# Fitting a Two-Helix Minibinder to a YHS Domain

Our target, a bacterial YHS domain-containing protein, poses a mixed chemical problem. Its site sets tryptophan and tyrosine rings among charged side chains and polar loops, so a binder has to cover greasy surface without stranding polar groups. Every structure and binding outcome here is computed, and none is measured.

Target sequence: MQTLSLLAATLAVGHIQAKDPVEAVNKDGKGLALKGYDPVAYFTQSKPVPGDPKITVDWSGAKWQFSSEQNRDQFKADPEKFAPQFGGYCAWAVSEGYTADADPQAWKVVDGKLYVNYNKGVQKKWEADQPQRVEKAAKNWPGLHK

Starting binder, a 69-residue minibinder: QEEEMSEEDKQERRKVLRFMLMIAMRKIRRAMRKLERNKGGEGEQREEEIQELMELMEEYMEIMRKLLQ

Folding the sequences together gives this model.
Amino acid sequence: MQTLSLLAATLAVGHIQAKDPVEAVNKDGKGLALKGYDPVAYFTQSKPVPGDPKITVDWSGAKWQFSSEQNRDQFKADPEKFAPQFGGYCAWAVSEGYTADADPQAWKVVDGKLYVNYNKGVQKKWEADQPQRVEKAAKNWPGLHK
Amino acid sequence: QEEEMSEEDKQERRKVLRFMLMIAMRKIRRAMRKLERNKGGEGEQREEEIQELMELMEEYMEIMRKLLQ
Repeated sequence: MQTLSLLAATLAVGHIQAKDPVEAVNKDGKGLALKGYDPVAYFTQSKPVPGDPKITVDWSGAKWQFSSEQNRDQFKADPEKFAPQFGGYCAWAVSEGYTADADPQAWKVVDGKLYVNYNKGVQKKWEADQPQRVEKAAKNWPGLHK
Repeated sequence: QEEEMSEEDKQERRKVLRFMLMIAMRKIRRAMRKLERNKGGEGEQREEEIQELMELMEEYMEIMRKLLQ
């Protein structure tokens, strides 16, 4: 355990260069975007709502789940309206030029766009400087993903 | 054209990066414990756990890179 961790860290430090681009959508090991949370519900209910695994759409290389067929149909009609910005990676991290996982509970809709962050603590820091963070993330994001 | 960050802003940035690094390390430790519990395991489940660990290590190294630069 410790020996494997130390070796991996040592090898990774020797590789400080930019890594390969990430997938356009952050997805878990099951291929689920947003950890299976309904992206439309943030807009219609202003809260994170888990999706139903029987109500899905495949879009942008990931599986999206919805809490109702109505929400799924709205997403199908205009996925980019409801999908989280920056692929659903941590918006703060993208503003810093890297990608990290995000927590569906750490969210905010600003000017009709959904953002998610690493956790609620990072979300709070992101909100403190949100216009500049969004601008910088928008500049960084095209170069970070496939 | 580049804006010079205040020293206070630089310190706050480092605090966020260190916090994320700490969480990434905890995720790595958890993933390693999963592999340890499945030491005799084989097949797709073990490959998925190894892939998860590799992705977490990459996240950790990206955060570390930002801290060093």

Each mutant is built from, and compared with, the best design so far.

## Ala24Ser

In helix 1, the binder's Ala24 only grazes target Tyr118. Would Ala24Ser likely compromise the binder's hold?

Result: Unlikely; the predicted hold tightens, and the edit is kept. A backbone hydrogen bond now links Ser24 to Tyr118, suggesting that the helix settles more snugly against this loop.

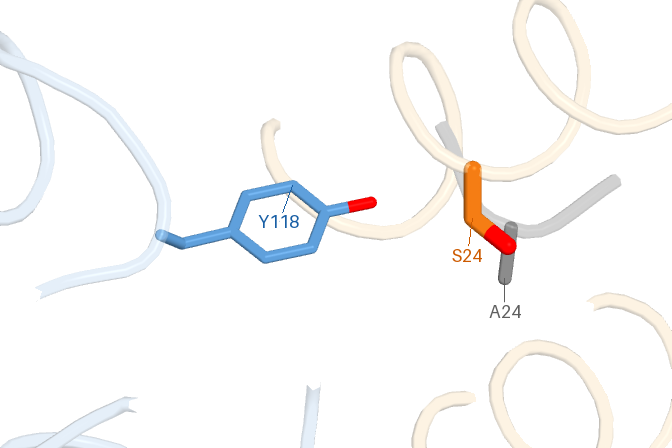
Ala24Ser beside target Tyr118, with the old side chain gray, the new one orange and the target blue. Throughout, dashed lines are the polar contacts of just the one model drawn; only those that persist from model to model count as bonds in the text.

## Leu17Phe and Ile23Tyr

Also in helix 1, Leu17 rests on target Trp92 and Tyr98, and Ile23 on target Tyr118. Are Leu17Phe and Ile23Tyr likely to hurt the interaction?

Result: Yes, they likely hurt it, and both are dropped. The new rings keep those partners, but the binder shifts: Arg13 leaves target Trp92, and Glu59 leaves target Ala100 and Asp101. Added bulk at either position may be responsible.

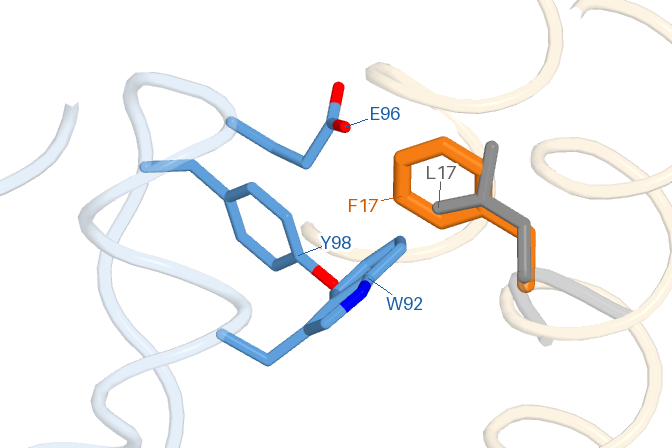
Leu17Phe with target Trp92, Glu96 and Tyr98.

## Glu12Asp

The binder's Glu12 lies against target Lys125 and forms a salt bridge with it. Is Glu12Asp likely to gain or lose affinity?

Result: Likely neither, so Glu12 stays. The shorter aspartate hardly reaches Lys125, which suggests the bridge contributes little.

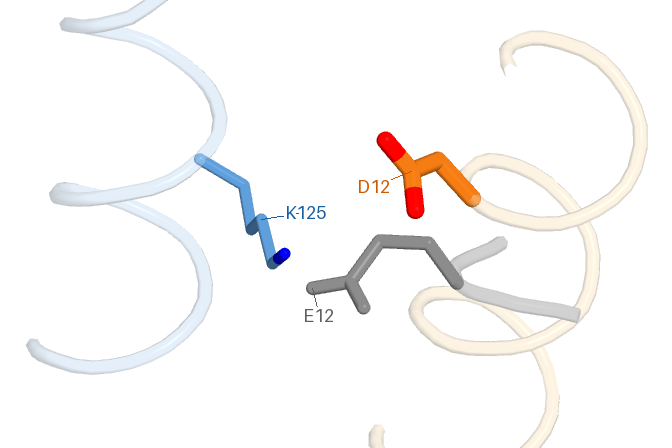
Glu12Asp with target Lys125.

## Ile23Met and Lys66Arg

Ile23 touches target Tyr118, while Lys66, in helix 2, touches target Tyr98 and hydrogen-bonds to the backbone of target Glu96. Would Ile23Met with Lys66Arg loosen the hold?

Result: Yes, probably, and neither is kept. Met23 still meets Tyr118, while Arg66 moves its bond to the backbone of target Gly97. Elsewhere, Glu48 gains target Lys30 and Met20 loses Tyr98. This pairing cannot tell us which edit is costly.

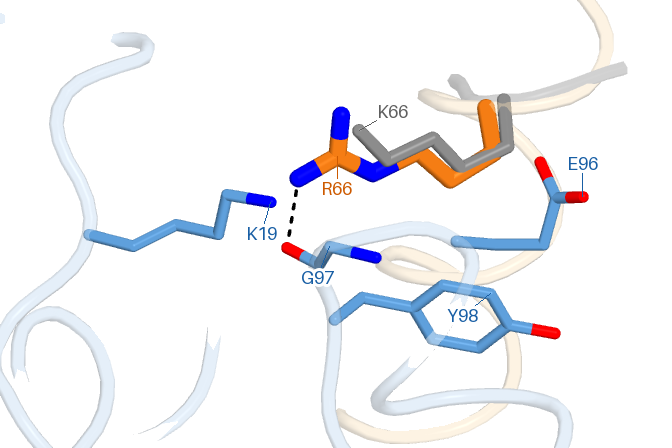
Lys66Arg with target Lys19, Glu96, Gly97 and Tyr98.

## Glu12Leu, Val16Ala and Glu48Arg

Glu12 pairs with target Lys125, Val16 nestles against target Trp92, Val122 and Lys125, and Glu48 in helix 2 brushes target Lys30. Are Glu12Leu, Val16Ala and Glu48Arg likely to hurt?

Result: Yes, the predicted interaction is far worse, and all are discarded. No reliable bound arrangement emerges. Lost charge pairing, reduced nonpolar cover and a positive charge near Lys30 are all possible causes.

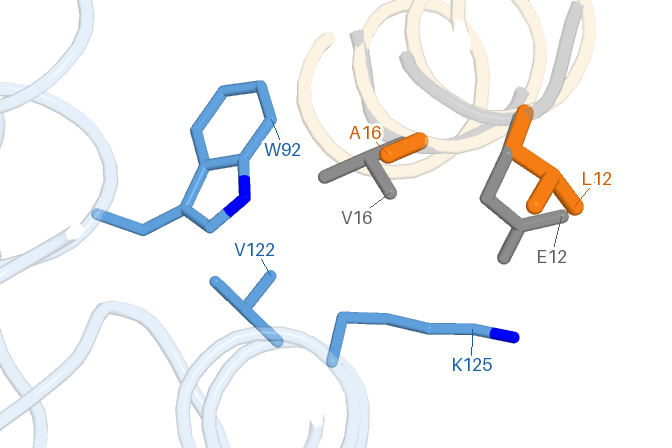
Val16Ala and Glu12Leu laid onto the earlier design's pose, with target Trp92, Val122 and Lys125.

## Arg13Gly and Arg65Lys

Arg13 in helix 1 leans on target Trp92 and salt-bridges target Glu96; Arg65 in helix 2 has no lasting partner. Would Arg13Gly with Arg65Lys gain or lose affinity?

Result: It likely loses a great deal, so both arginines stay. The binder cannot be placed with confidence. Glycine removes side-chain contacts and tends to destabilize helices, making it the likelier cause, though it is not tested alone.

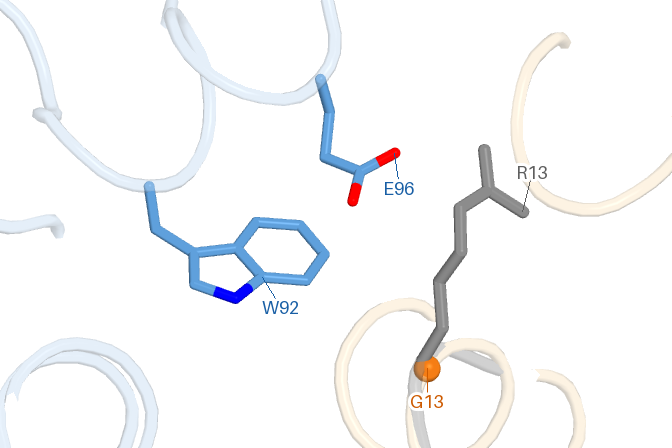
Arg13Gly laid onto the earlier design's pose, with target Trp92 and Glu96.

## Leu17Ile

The binder's Leu17 contacts target Trp92 and Tyr98. Would Leu17Ile compromise the hold?

Result: Yes, severely in the prediction, with no dependable docking, so leucine stays. Isoleucine is the same size but branches closer to the backbone, a shape that may fit these rings poorly.

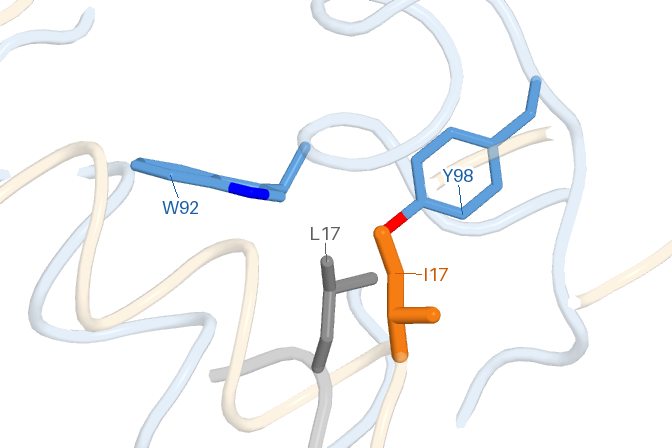
Leu17Ile with target Trp92 and Tyr98.

## Phe19Val

Phe19 in helix 1 covers target Asn119, Gly121 and Val122. Is Phe19Val likely to hurt the interaction?

Result: Yes, it likely hurts badly, and is dropped. The model finds no convincing complex, perhaps because valine is too short to cover the patch that the ring spans.

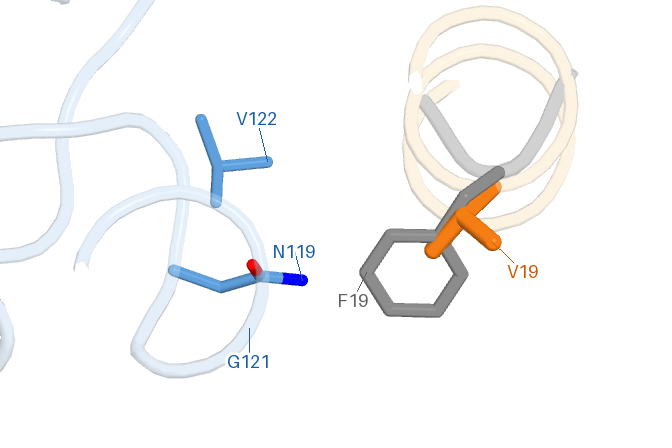
Phe19Val laid onto the earlier design's pose, with target Asn119, Gly121 and Val122.

## Glu59Arg

Glu59 in helix 2 sits against target Ala100 and Tyr118, hydrogen-bonding to Tyr118 and the backbone of target Asp101. Does Glu59Arg gain or lose predicted affinity?

Result: It loses heavily, leaving the binding geometry uncertain, so Glu59 stays. A carboxylate accepts hydrogen bonds, whereas the larger, positive arginine side chain donates them and probably cannot serve the same partners.

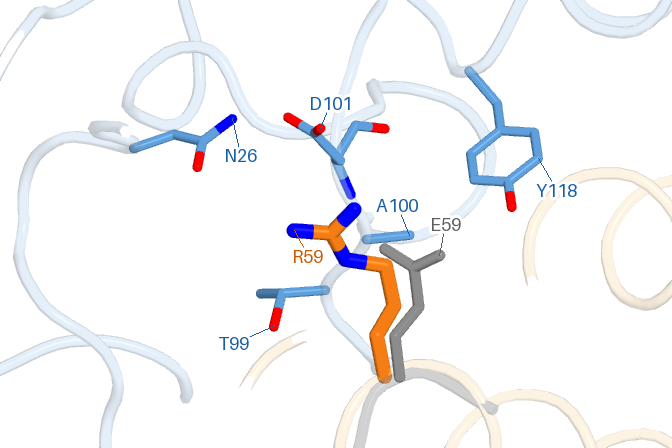
Glu59Arg laid onto the earlier design's pose, with target Asn26, Thr99, Ala100, Asp101 and Tyr118.

## Gln45Val and Glu55Lys

Neither Gln45 nor Glu55, both in helix 2, consistently touches the target. Would Gln45Val with Glu55Lys weaken the hold?

Result: Unlikely; it probably tightens, and both carry forward. Lys55 hydrogen-bonds to target Asn26 and the backbone of target Lys27, while Glu48 settles on target Lys30 and Lys66 on target Gly97. Val45 has no steady partner, so the lysine is the likelier contributor, though this is not isolated.

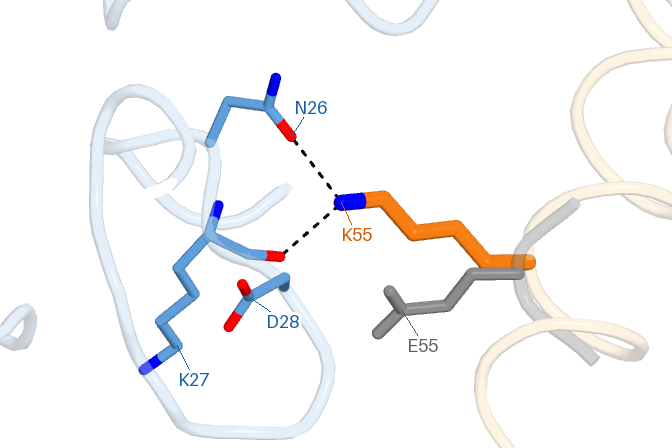
Glu55Lys with target Asn26, Lys27 and Asp28.

## Glu58Asn, Glu59Met and Arg65Ala

Glu58 in helix 2 has no regular partner, Glu59 bonds to target Asp101 and Tyr118, and Arg65 skims target Lys19. Are Glu58Asn, Glu59Met and Arg65Ala likely to hurt?

Result: Yes, the predicted loss is large, and none is kept. Asn58 and Ala65 make no stable contact, and Glu48 slides from target Lys30 to Gly29. Met59 still touches target Ala100 and Tyr118 but loses the hydrogen bonds. Together with Glu59Arg, this points to a need for an acceptor, although the other edits may contribute.

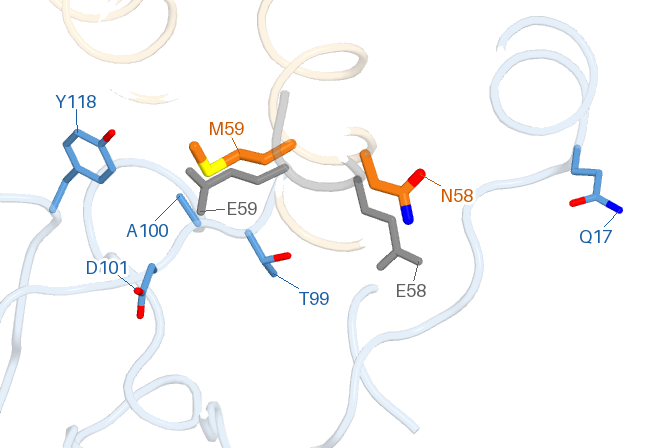
Glu59Met and Glu58Asn with target Gln17, Thr99, Ala100, Asp101 and Tyr118.

## Lys66Arg

Lys66 bonds to the backbone of target Glu96, touches target Gly97 and Tyr98, and sits near the like-charged target Lys19. Is Lys66Arg alone likely to gain or lose affinity?

Result: Likely to lose, so it is set aside. Arg66 keeps the packing and again moves its bond to Gly97. Its bulkier tip may fit less well, but the contacts give no clear explanation.

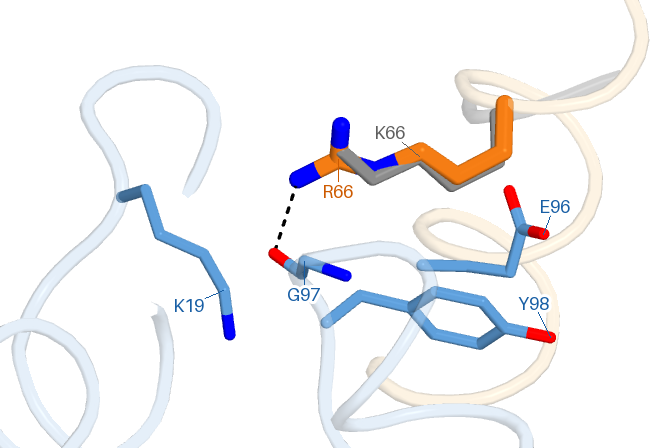
Lys66Arg with target Lys19, Glu96, Gly97 and Tyr98.

## Phe19Tyr

The binder's Phe19 lies on target Asn119 and Val122. Would Phe19Tyr compromise the hold?

Result: Unlikely; the modelled hold improves, and Tyr19 is adopted. It retains the packing and adds a hydrogen bond to Asn119. This partly polar patch seems to suit a ring that carries a hydroxyl.

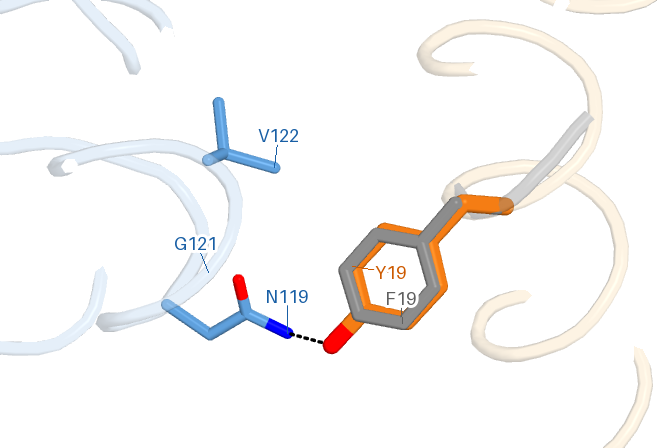
Phe19Tyr with target Asn119, Gly121 and Val122.

## Met20Trp and Met57Trp

Met20 in helix 1 is surrounded by target Trp92, Tyr98, Tyr118 and Val122, while Met57 in helix 2 grazes target Leu7. Are Met20Trp and Met57Trp likely to hurt?

Result: Yes, likely by a wide margin, and both are rejected. No trustworthy complex appears. A rigid indole may overfill the space that flexible Met20 occupies, though Trp57 could share the blame.

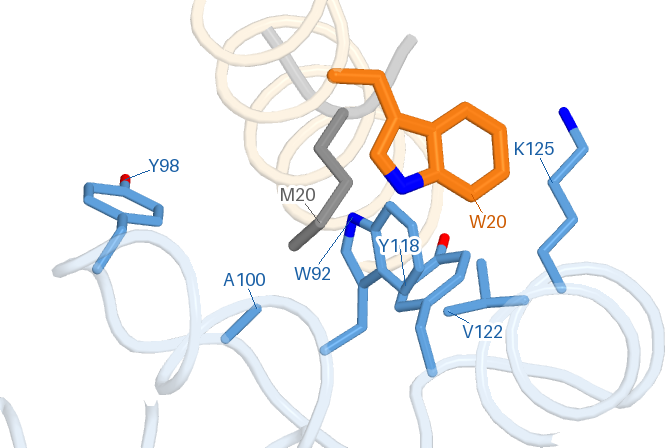
Met20Trp with target Trp92, Tyr98, Ala100, Tyr118, Val122 and Lys125.

## Ile50Leu

Ile50 in helix 2 makes no persistent target contact. Would Ile50Leu gain or lose affinity?

Result: Affinity probably holds, and Ile50 stays. Leucine also finds no partner, so a neutral outcome makes sense for this conservative swap.

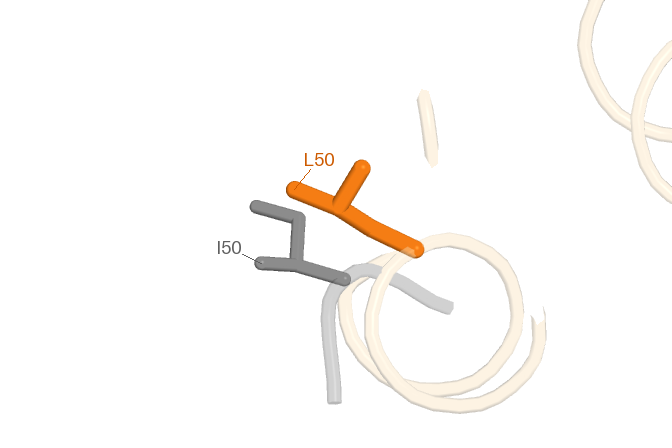
Ile50Leu, with no target residue close enough to draw.

## Glu58Arg, Glu62Ala and Lys66Thr

Along helix 2, Glu58 lacks a steady partner, Glu62 touches target Lys19 and Tyr98, and Lys66 meets target Glu96, Gly97 and Tyr98. Would Glu58Arg, Glu62Ala and Lys66Thr loosen the hold?

Result: Unlikely; it is predicted to tighten, and all are kept. The binder shifts, with Arg58 lying against target Ile16 and hydrogen-bonding to target Thr99 and the backbone of target Ala18. Ala62 and Thr66 retain only Tyr98, so the old bond to Glu96 appears dispensable. Smaller neighbors may let the arginine reach in, but credit belongs to the group.

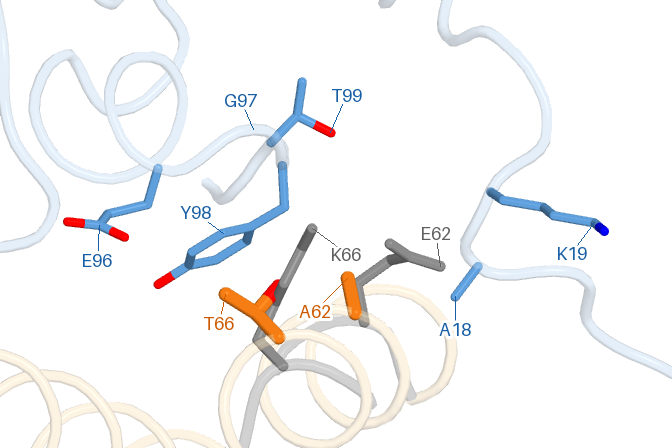
Lys66Thr and Glu62Ala with target Ala18, Lys19, Glu96, Gly97, Tyr98 and Thr99.

## Leu17Phe and Arg58His

Leu17 rests on target Trp92 and Tyr98, and Arg58 links target Ile16, Ala18 and Thr99. Are Leu17Phe and Arg58His likely to hurt?

Result: Yes, they likely do, and neither is kept. Phe17 adds contact with target Glu96, and Arg13 regains Trp92. His58 touches target Gln17 and Ala18 and bonds to the Gln17 backbone, but misses Thr99. Met61 trades target Ile16 for Gly14 and His15. Histidine's shorter reach or phenylalanine's bulk could explain the loss.

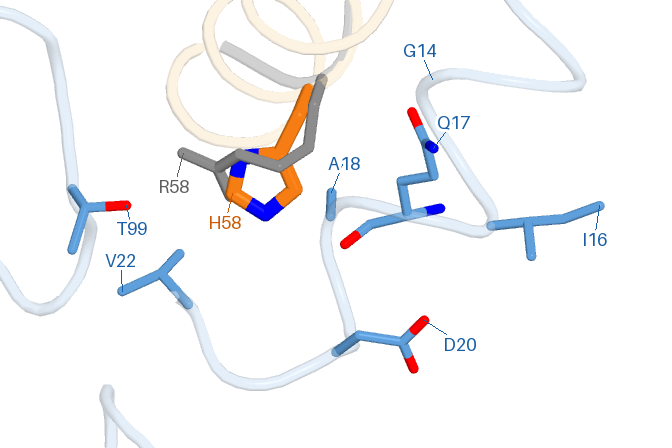
Arg58His with target Gly14, Ile16, Gln17, Ala18, Asp20, Val22 and Thr99.

## What this target wants

The best design overall carries Phe19Tyr, Ala24Ser, Gln45Val, Glu55Lys, Glu58Arg, Glu62Ala and Lys66Thr. It is predicted to bind far better than the start, with a confidently modelled interface.

Final sequence: QEEEMSEEDKQERRKVLRYMLMISMRKIRRAMRKLERNKGGEGEVREEEIQELMKLMREYMAIMRTLLQ

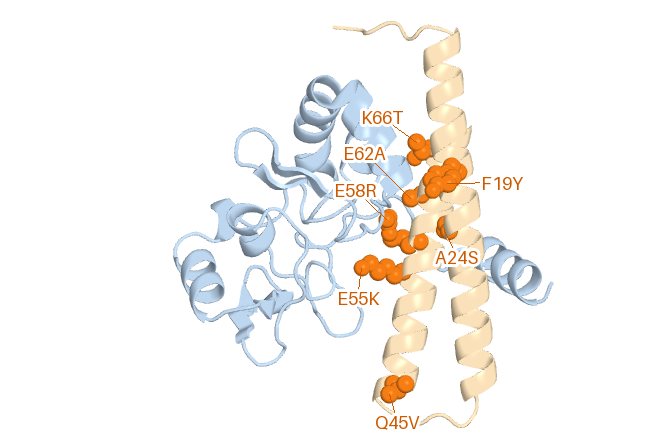
The final complex, with the target pale blue, the binder pale orange and side chains that differ from the start as orange spheres.

On helix 1, the predictions favor closely fitted nonpolar side chains, Val16, Leu17, Met20 and Ile23, across the patch formed by target Trp92, Tyr98, Tyr118 and Val122. They favor a hydroxyl-bearing ring at binder position 19, facing target Asn119, and serine at 24. Arg13 pairs with target Glu96 and looks worth keeping, while position 12 tolerates either acid.

On helix 2, they favor a hydrogen-bond acceptor at 59 for target Asp101 and Tyr118. Long donors at 55 and 58 reach the target's loops, and small residues at 62 and 66 flank Ile63 on target Tyr98, though these gains come from combined edits.

The predictions most clearly discourage isoleucine at binder position 17, valine at 19, and arginine at 59 or 66. With less certainty, since the edits come in groups, they also warn against glycine at 13, shrinking Val16, and bulky rings at 17, 20 or 23.